Biochemist: The target is a DUF393 domain-containing protein from Bergeyella zoohelcum: MSKNIFILYDEKCRFCTRFAHWATEKNSSLAIVPIRSKEAKQLLKKRGVHFIDLQTVYFIKEEKVNTRSLAIFNIAYHLPFPYRLLSVFKFLPRSFTDYCYKIFAKYRTKF

The starting binder is a nanobody: QVQLVESGGGLVQPGRSLRLSCAASGYTIGGQYMAWYRQAPGKQRELVASIIGYDETLYADSVKGRFTISRDNGKNTVYLQMNSLKPEDTAVYYCNVYYDYYWGQGTQVTVSS

Co-folded model of the target and the binder:
């Protein structure tokens, strides 16, 4: 099967939109999907996600779905050097990295 | 400058087939969203088919089983194979790439006896 890699992002968030466009510009194999689209709903439903959090980023590779900080680290893994280095933080406790993600997400309009 | 050029439309009899093509220049489609929309006279533009990634497709109920969307990334081109055409498929068909960012000018498809 071909490798399908998707980034589901909040299209109503300016920063999130710029991030998604930037990521796919760096790696065109990363398809970006607005979280409110029919395609996003289909992708998540096929993979057993029954509730869609409109305030989080999703990373989908094949049948696996990652959210929040883990999604960011997996996206970074698919980016060119030096951005790929960010992915090593996926080995930190998830509760800590998700906490940092939530702080960043609260203030994302300031970036 | 991004340009989308649709081709393959025309006049055909019911039951026949057409293949629409949308070739992009100035933008590499890759695995990004591509869709075909259509607009019949006096009606709103409606989604016909979409594809994202290599094989994640959606179809309108009215065309499911008859139309197939596909892509050829080597030619930066997406296709709509329209089989078993019906008079109600008569419309201007538009290529859409990257979620409303890029639109073609449209190609007329007319299905008539």
């Amino acid at each position: 099967m071909s490798k399908n890699i998707f980034i589901l992002y909040d299209e109503k968030c300016r920063f999130c939109t710029r991030f998604a466009h930037w990521a796919t510009e760096k790696n065109s194999s990363l398809a970006i999907v607005p979280i409110r689209s029919k395609e996003a709903k289909q992708l998540l439903k096929k993979r057993g996600v029954h509730f869609i959090d409109l305030q989080t980023v999703y990373f989908i590779k094949e049948e696996k779905v990652n959210t929040r900080s883990l999604a960011i680290f997996n996206i970074a893994y698919h980016l060119p050097f030096p951005y790929r280095l960010l992915s090593v933080f996926k080995f930190l406790p998830r509760s800590f990295t998700d906490y940092c993600y939530k702080i960043f997400a609260k203030y994302r309009t300031k970036f | 400058q991004v340009q989308l050029v649709e081709s393959g439309g025309g006049l055909v009899q019911p039951g026949r087939s057409l293949r629409l093509s949308c070739a992009a220049s100035g933008y590499t489609i890759g695995g990004q969203y591509m869709a075909w929309y259509r607009q019949a006279p006096g009606k709103q533009r409606e989604l016909v088919a979409s594809i994202i990634g290599y094989d994640e497709t959606l179809y309108a109920d009215s065309v499911k089983g008859r139309f197939t969307i596909s892509r050829d990334n080597g030619k930066n081109t997406v296709y709509l194979q329209m089989n078993s055409l019906k008079p109600e498929d008569t419309a201007v068909y538009y290529c859409n790439v990257y979620y409303d960012y890029y639109w073609g000018q449209g190609t007329q498809v007319t299905v008539s006896s």

How does it sit?

Structural biologist: Structures and binding effects here are all model predictions, with no assay behind them. Numbering is sequential along each chain, not an antibody scheme. In CDR1, Gln32 hydrogen-bonds to the target's Thr24 and the backbone of Leu30 and Ile32. CDR2 runs from the target's N-terminal loop across Phe6 to the helix carrying Glu39, with binder Glu56 forming salt bridges to target Lys46 and Arg47. CDR3 tyrosines cover the target's His21, Val33 and Pro34.

Biochemist: The first step is G31P in CDR1, where glycine grazes target Ser28 and Ala31. Does it retain, exceed or fall short of the starting binding?

Structural biologist: It exceeds it in the prediction and becomes the baseline. Proline rests against target Ser29 and Ala31, probably adding nonpolar surface while stiffening the loop.

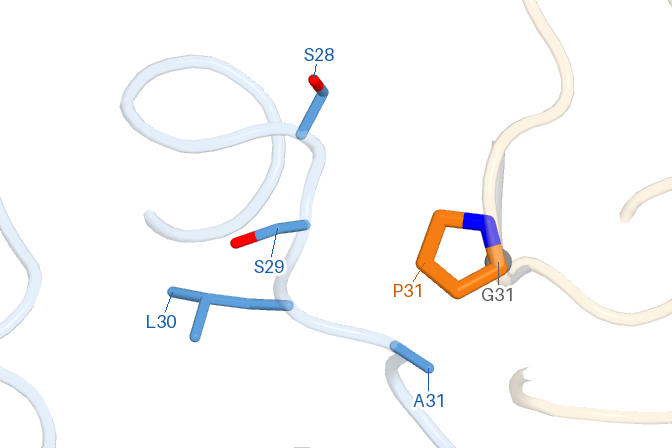
G31P beside target Ser28 to Ala31, with the old side chain gray, the new one orange and target residues blue. In every panel, a dashed line is a polar contact in that particular model; the text goes by what most predictions agree on, which may be fewer bonds.

Biochemist: Do G53L, Y54S and Y101M help or harm? Gly53 brushes target Asn4 and Phe6, Tyr54 lies on Ser2 and Lys3, and Tyr101 on His21.

Structural biologist: They harm predicted binding badly. Leucine packs against target Asn4 and Phe6, but serine and methionine make no lasting contact. Losing both rings may be the cost.

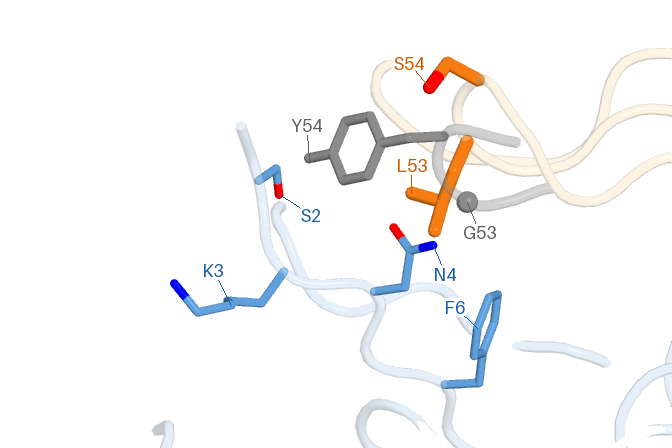
G53L and Y54S with target Ser2, Lys3, Asn4 and Phe6.

Biochemist: Tyr33 leans on target Glu39. Does Y33R make the binder stick better?

Structural biologist: No, predicted binding stays roughly where it was, so the baseline stands. Arginine forms a salt bridge with Glu39, perhaps offset by the binder's lost contacts with target Thr24 and His21.

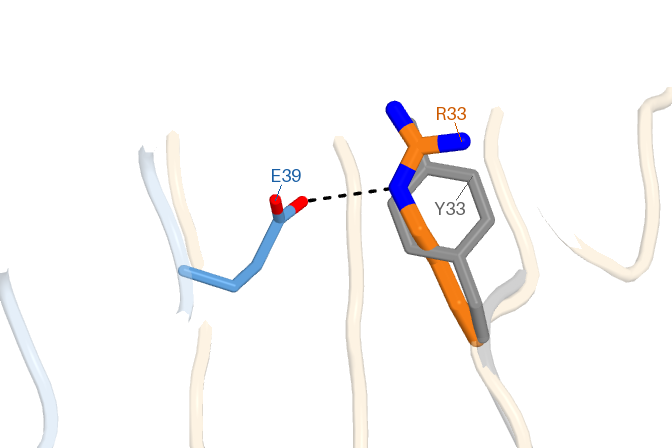
Y33R with target Glu39.

Biochemist: How does Y33R compare when joined by G53M, T57Y and L58R? Thr57's backbone bonds to target Gln42, and Leu58 covers Lys38 and Glu39.

Structural biologist: It is predicted to fall far short, with no reliable pose to explain why. Y33R was tolerated alone, so suspicion falls on the others.

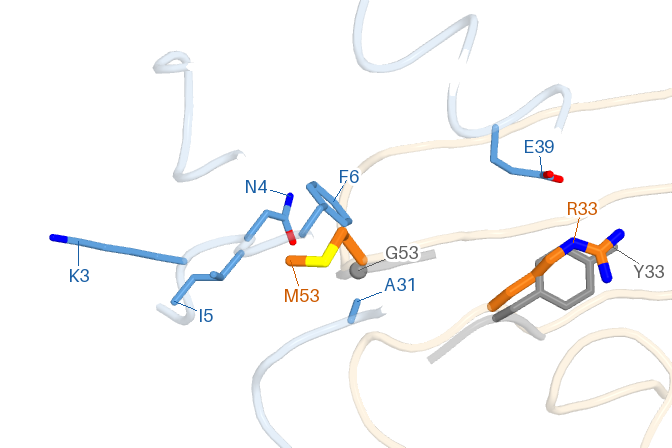
G53M and Y33R overlaid on the earlier pose, near target Asn4, Phe6 and Glu39.

Biochemist: At those same CDR2 contacts, do G53N, Y54R and L58M help or harm?

Structural biologist: The model shows considerable harm. Asparagine bonds to target Asn4 and methionine preserves leucine's contacts, but arginine only skims Ser2. Losing tyrosine's packing and backbone bond to Asn4 may contribute.

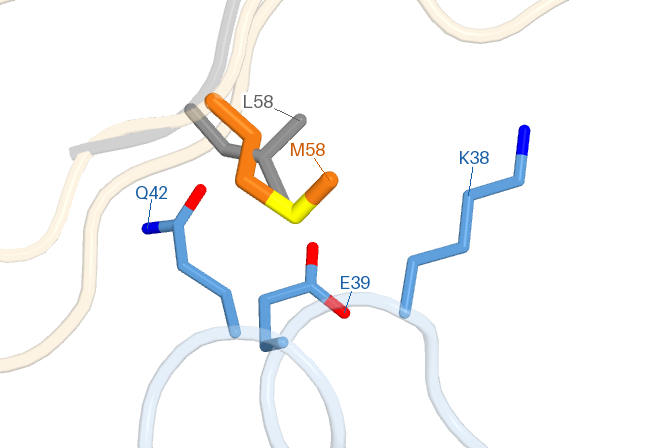
L58M with target Lys38, Glu39 and Gln42.

Biochemist: Does binding improve with Y33R, M34S, Y54L and D100E? Tyr33 and Tyr54 touch the target as before; Met34 and Asp100 have no steady partner.

Structural biologist: Yes, predicted binding improves, and all four enter the baseline. Arg33 both packs and pairs with target Glu39. Leu54 keeps the backbone bond and lies along target Ser2, Lys3 and Asn4, suggesting a ring is unnecessary there. Ser34 and Glu100 stay out of contact, and no single mutation can take the credit.

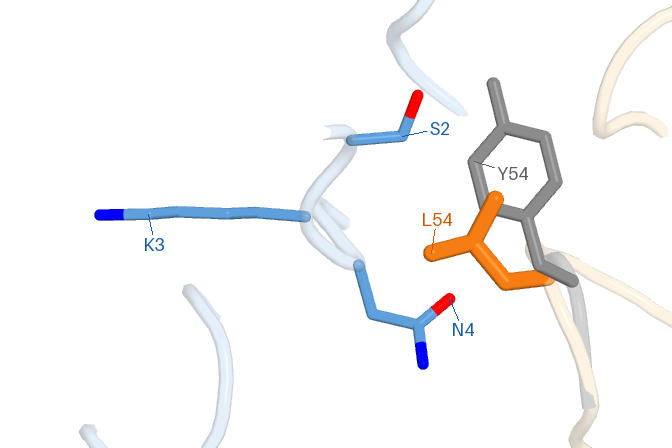
Y54L with target Ser2, Lys3 and Asn4.

Biochemist: How do G53F, D55S, Y98F and Y99L compare? Gly53 sits near target Phe6, Asp55 bonds to Asn4, Tyr98 to His21, and Tyr99 covers Val33 and Pro34.

Structural biologist: They fall far short in the prediction, with no convincing placement. Removing hydrogen-bonding groups while enlarging position 53 could be responsible.

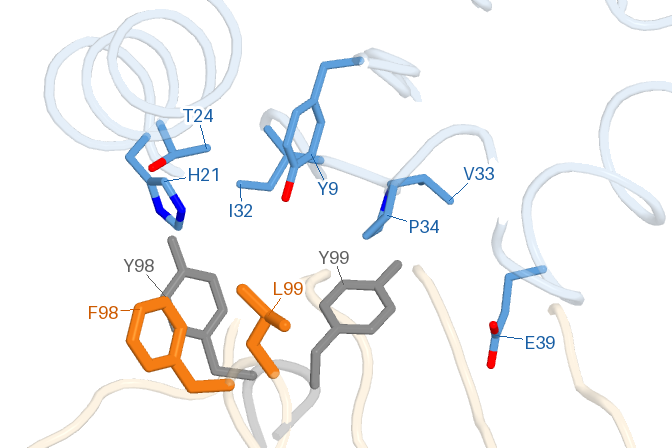
Y99L and Y98F overlaid on the earlier pose, near target His21, Val33 and Pro34.

Biochemist: Do P31F, G53H, Y99D and Y101R help or harm? Pro31 meets target Ser28, Ser29 and Ala31, Gly53 and Tyr99 are as before, and Tyr101 now only grazes His21.

Structural biologist: They do heavy predicted harm. Histidine makes extensive contacts around target Asn4, yet Phe31 keeps only Ser29, Asp99 loses its hold, and Arg101 scarcely reaches His21. New contacts apparently cannot compensate for these losses.

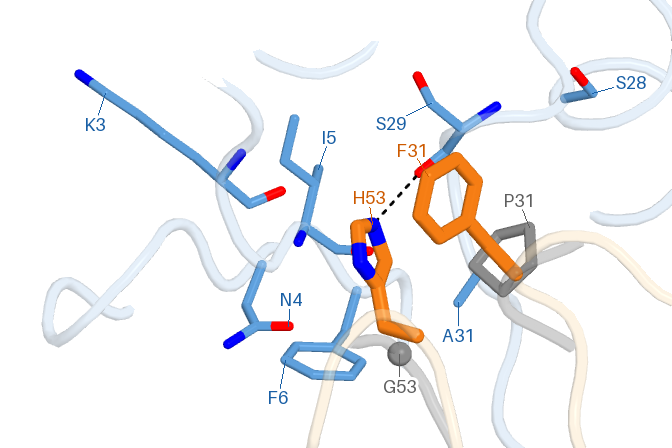
G53H and P31F with target Lys3 to Phe6, Ser29 and Ala31.

Biochemist: Does P31F with D55T and Y101T stick better? The old residues meet the target's Ser29 loop, Asn4 and, lightly, His21.

Structural biologist: No, predicted binding is much worse, and the pose is too uncertain to show a cause.

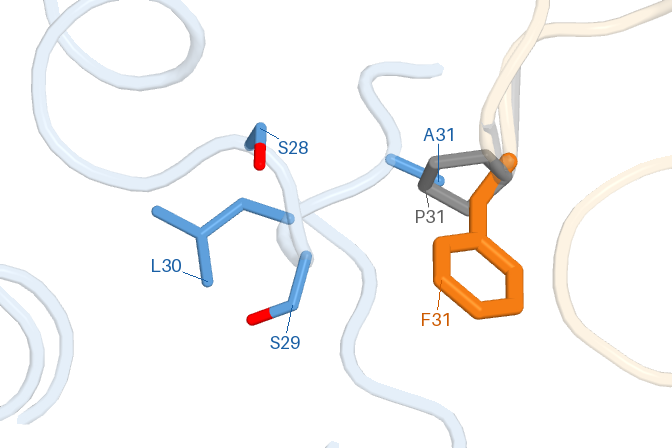
P31F overlaid on the earlier pose, beside target Ser28 to Ala31.

Biochemist: How do G30R, T57I and Y98N compare? Gly30 has no steady contact, Thr57 bonds to target Gln42, and Tyr98 touches His21 and Ile32.

Structural biologist: They exceed the baseline's predicted binding and are carried forward. Arg30 bonds to target Ser2, Ile57 keeps the backbone bond, and Asn98 just brushes His21. Binder Tyr99 gains contact with target Ser37 and a hydrogen bond to Glu39, which may outweigh losing the neighbouring ring.

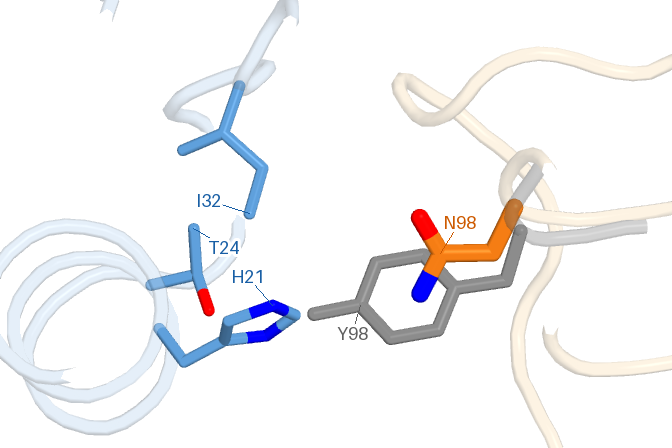
Y98N with target His21, Thr24 and Ile32.

Biochemist: Do R33A, I52Y, L54I and I57V help or harm? Arg33 pairs with target Glu39, Ile52 covers Phe6, Ala31 and Glu39, Leu54 lines the N-terminal loop, and Ile57 bonds to Gln42.

Structural biologist: They harm predicted binding. Ile54 and Val57 keep their contacts, and Tyr52 reaches target Gln42 and Leu43 but leaves Ala31. Target Glu39 loses both the salt bridge and its bond to binder Tyr99, a plausible cause.

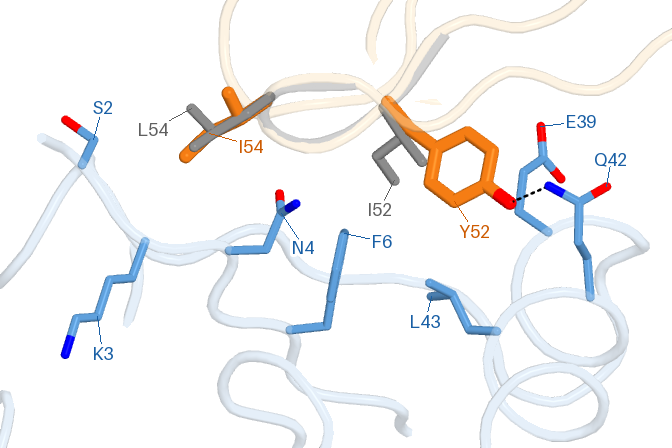
I52Y and L54I with target Ser2 to Asn4, Phe6, Glu39, Gln42 and Leu43.

Biochemist: Do P31D, I52L and I57N improve binding? Pro31 and Ile52 flank target Ala31, while Ile57 holds Gln42.

Structural biologist: No, the prediction is far worse. Aspartate barely meets the target loop, leucine trades Ala31 for Val33, and asparagine lets go of Gln42. Binder Glu56 also loses its bridge to target Arg47, suggesting CDR2 has loosened.

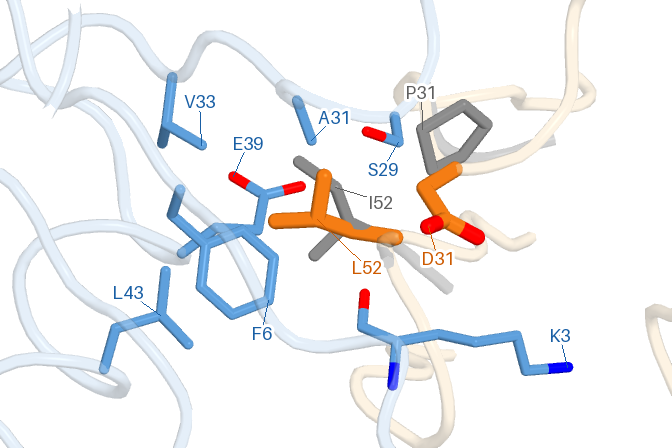
I52L and P31D with target Phe6, Ser29, Ala31, Val33 and Glu39.

Biochemist: How do P31Q, Q32V, L54D and N98P compare? Pro31 and Gln32 engage target Ser29 to Ile32, Leu54 the N-terminal loop, and Asn98 skims His21.

Structural biologist: They are predicted to fall far short, without a dependable pose. Valine cannot supply glutamine's side-chain hydrogen bonds, though any of the four could matter.

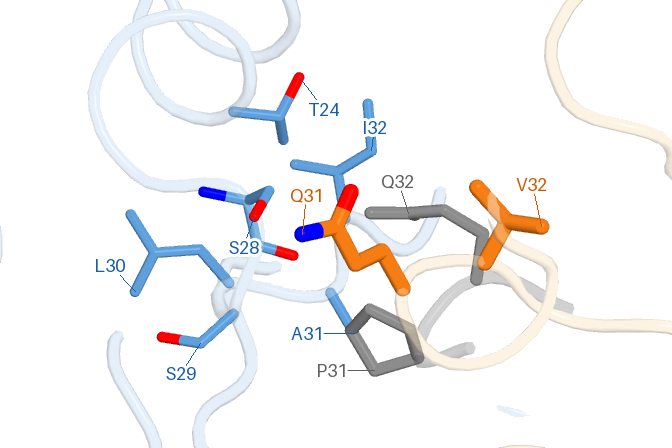
P31Q and Q32V overlaid on the earlier pose, near target Thr24 and Ser28 to Ile32.

Biochemist: Does P31G alone help or harm, given proline's contact with target Ser29 and Ala31?

Structural biologist: It harms predicted binding severely. Glycine merely grazes the target loop, and binder Ile57 loses its bond to target Gln42. Proline's packing and rigidity may steady the wider interface.

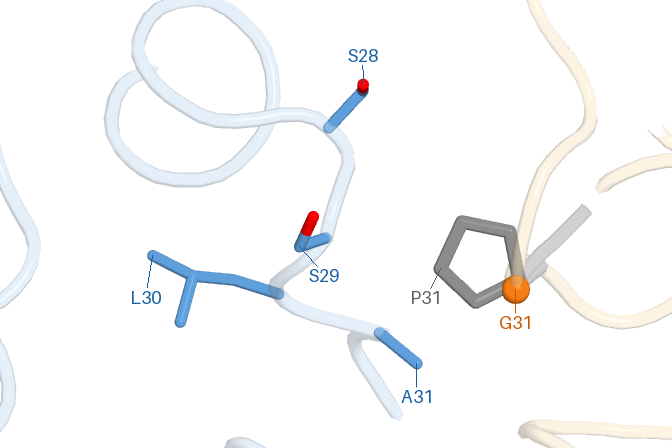
P31G with target Ser28 to Ala31.

Biochemist: Tyr99 spans target Val33, Pro34, Ser37 and Glu39. Does Y99T stick better?

Structural biologist: No, predicted binding is worse. Threonine keeps only Pro34. It has a hydroxyl too, but is probably too short to cover this patch and reach Glu39.

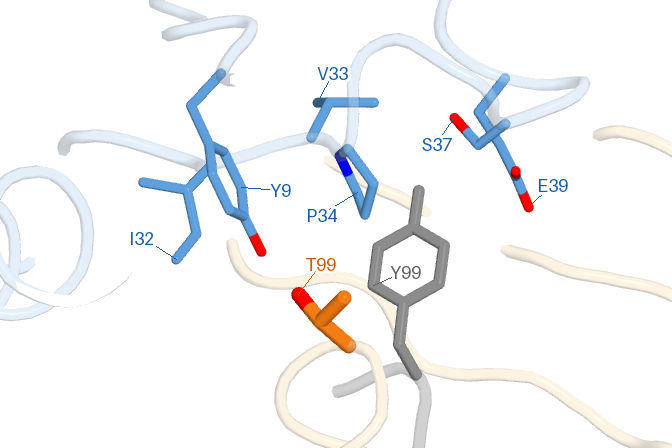
Y99T with target Val33, Pro34, Ser37 and Glu39.

Biochemist: How do I52R, G53Y and Y99V compare? Ile52 packs against target Phe6, Gly53 brushes it, and Tyr99 covers that same Pro34 patch.

Structural biologist: They fall far short in the model, which finds no trustworthy pose. Charge and bulk beside Phe6 may fit poorly, on top of shortening position 99.

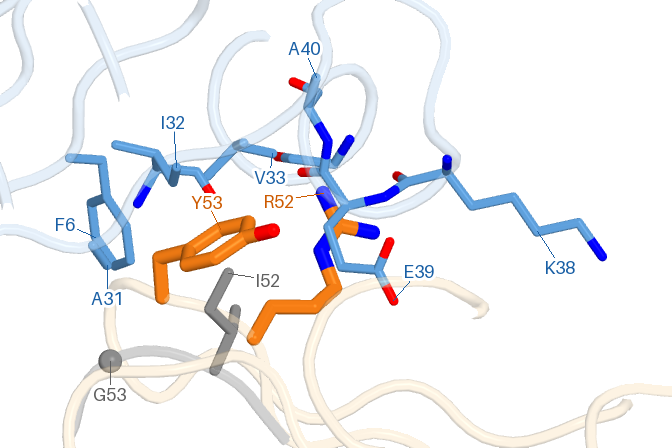
I52R and G53Y overlaid on the earlier pose, near target Phe6, Ala31 and Glu39.

Biochemist: Do P31G, R33Y, L54Y and I57T help or harm? They restore starting residues facing target Ala31, Glu39, Asn4 and Gln42.

Structural biologist: They do great predicted harm. Tyr54 and Thr57 keep their contacts, but Gly31 hardly touches the target, and Glu39 loses its salt bridge and its bond to binder Tyr99. P31G was very costly alone, so it could account for much of this.

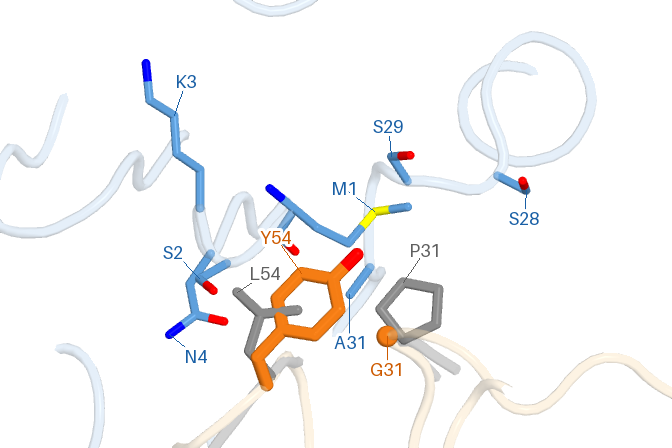
L54Y and P31G with target Ser2 to Asn4, Ser29 and Ala31.

Biochemist: Which design comes out best?

Structural biologist: The one carrying G30R, G31P, Y33R, M34S, Y54L, T57I, Y98N and D100E, predicted to bind far better than the start, with a confidently modelled interface: QVQLVESGGGLVQPGRSLRLSCAASGYTIRPQRSAWYRQAPGKQRELVASIIGLDEILYADSVKGRFTISRDNGKNTVYLQMNSLKPEDTAVYYCNVNYEYYWGQGTQVTVSS

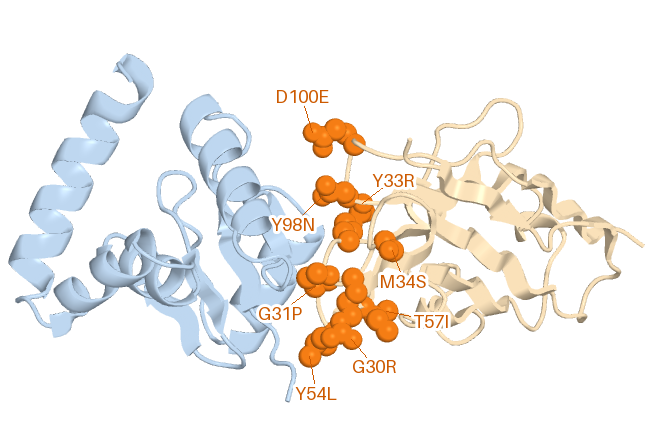
The final complex, with the target pale blue, the binder pale orange and changed side chains as orange spheres.

Biochemist: So what does this target want from a binder?

Structural biologist: The predictions most clearly favor proline at binder position 31, against target Ser29 and Ala31, and tyrosine at 99, reaching from Val33 to Glu39. Both were tested by single mutations.

With less certainty, they favor Gln32 bonding to the target backbone, Ile52 on target Phe6, a sizeable hydrophobic residue at 54 along the N-terminal loop, and backbone bonds from 54 and 57 to target Asn4 and Gln42. Arg33 suits target Glu39, though it gives no gain alone, and Glu56, never varied, complements target Lys46 and Arg47.

They argue against replacing Pro31, shortening Tyr99 or putting polar residues at 54. Gly53 also seems best left alone: every variant enlarging it fares far worse, even with added contacts, although each carries other mutations too.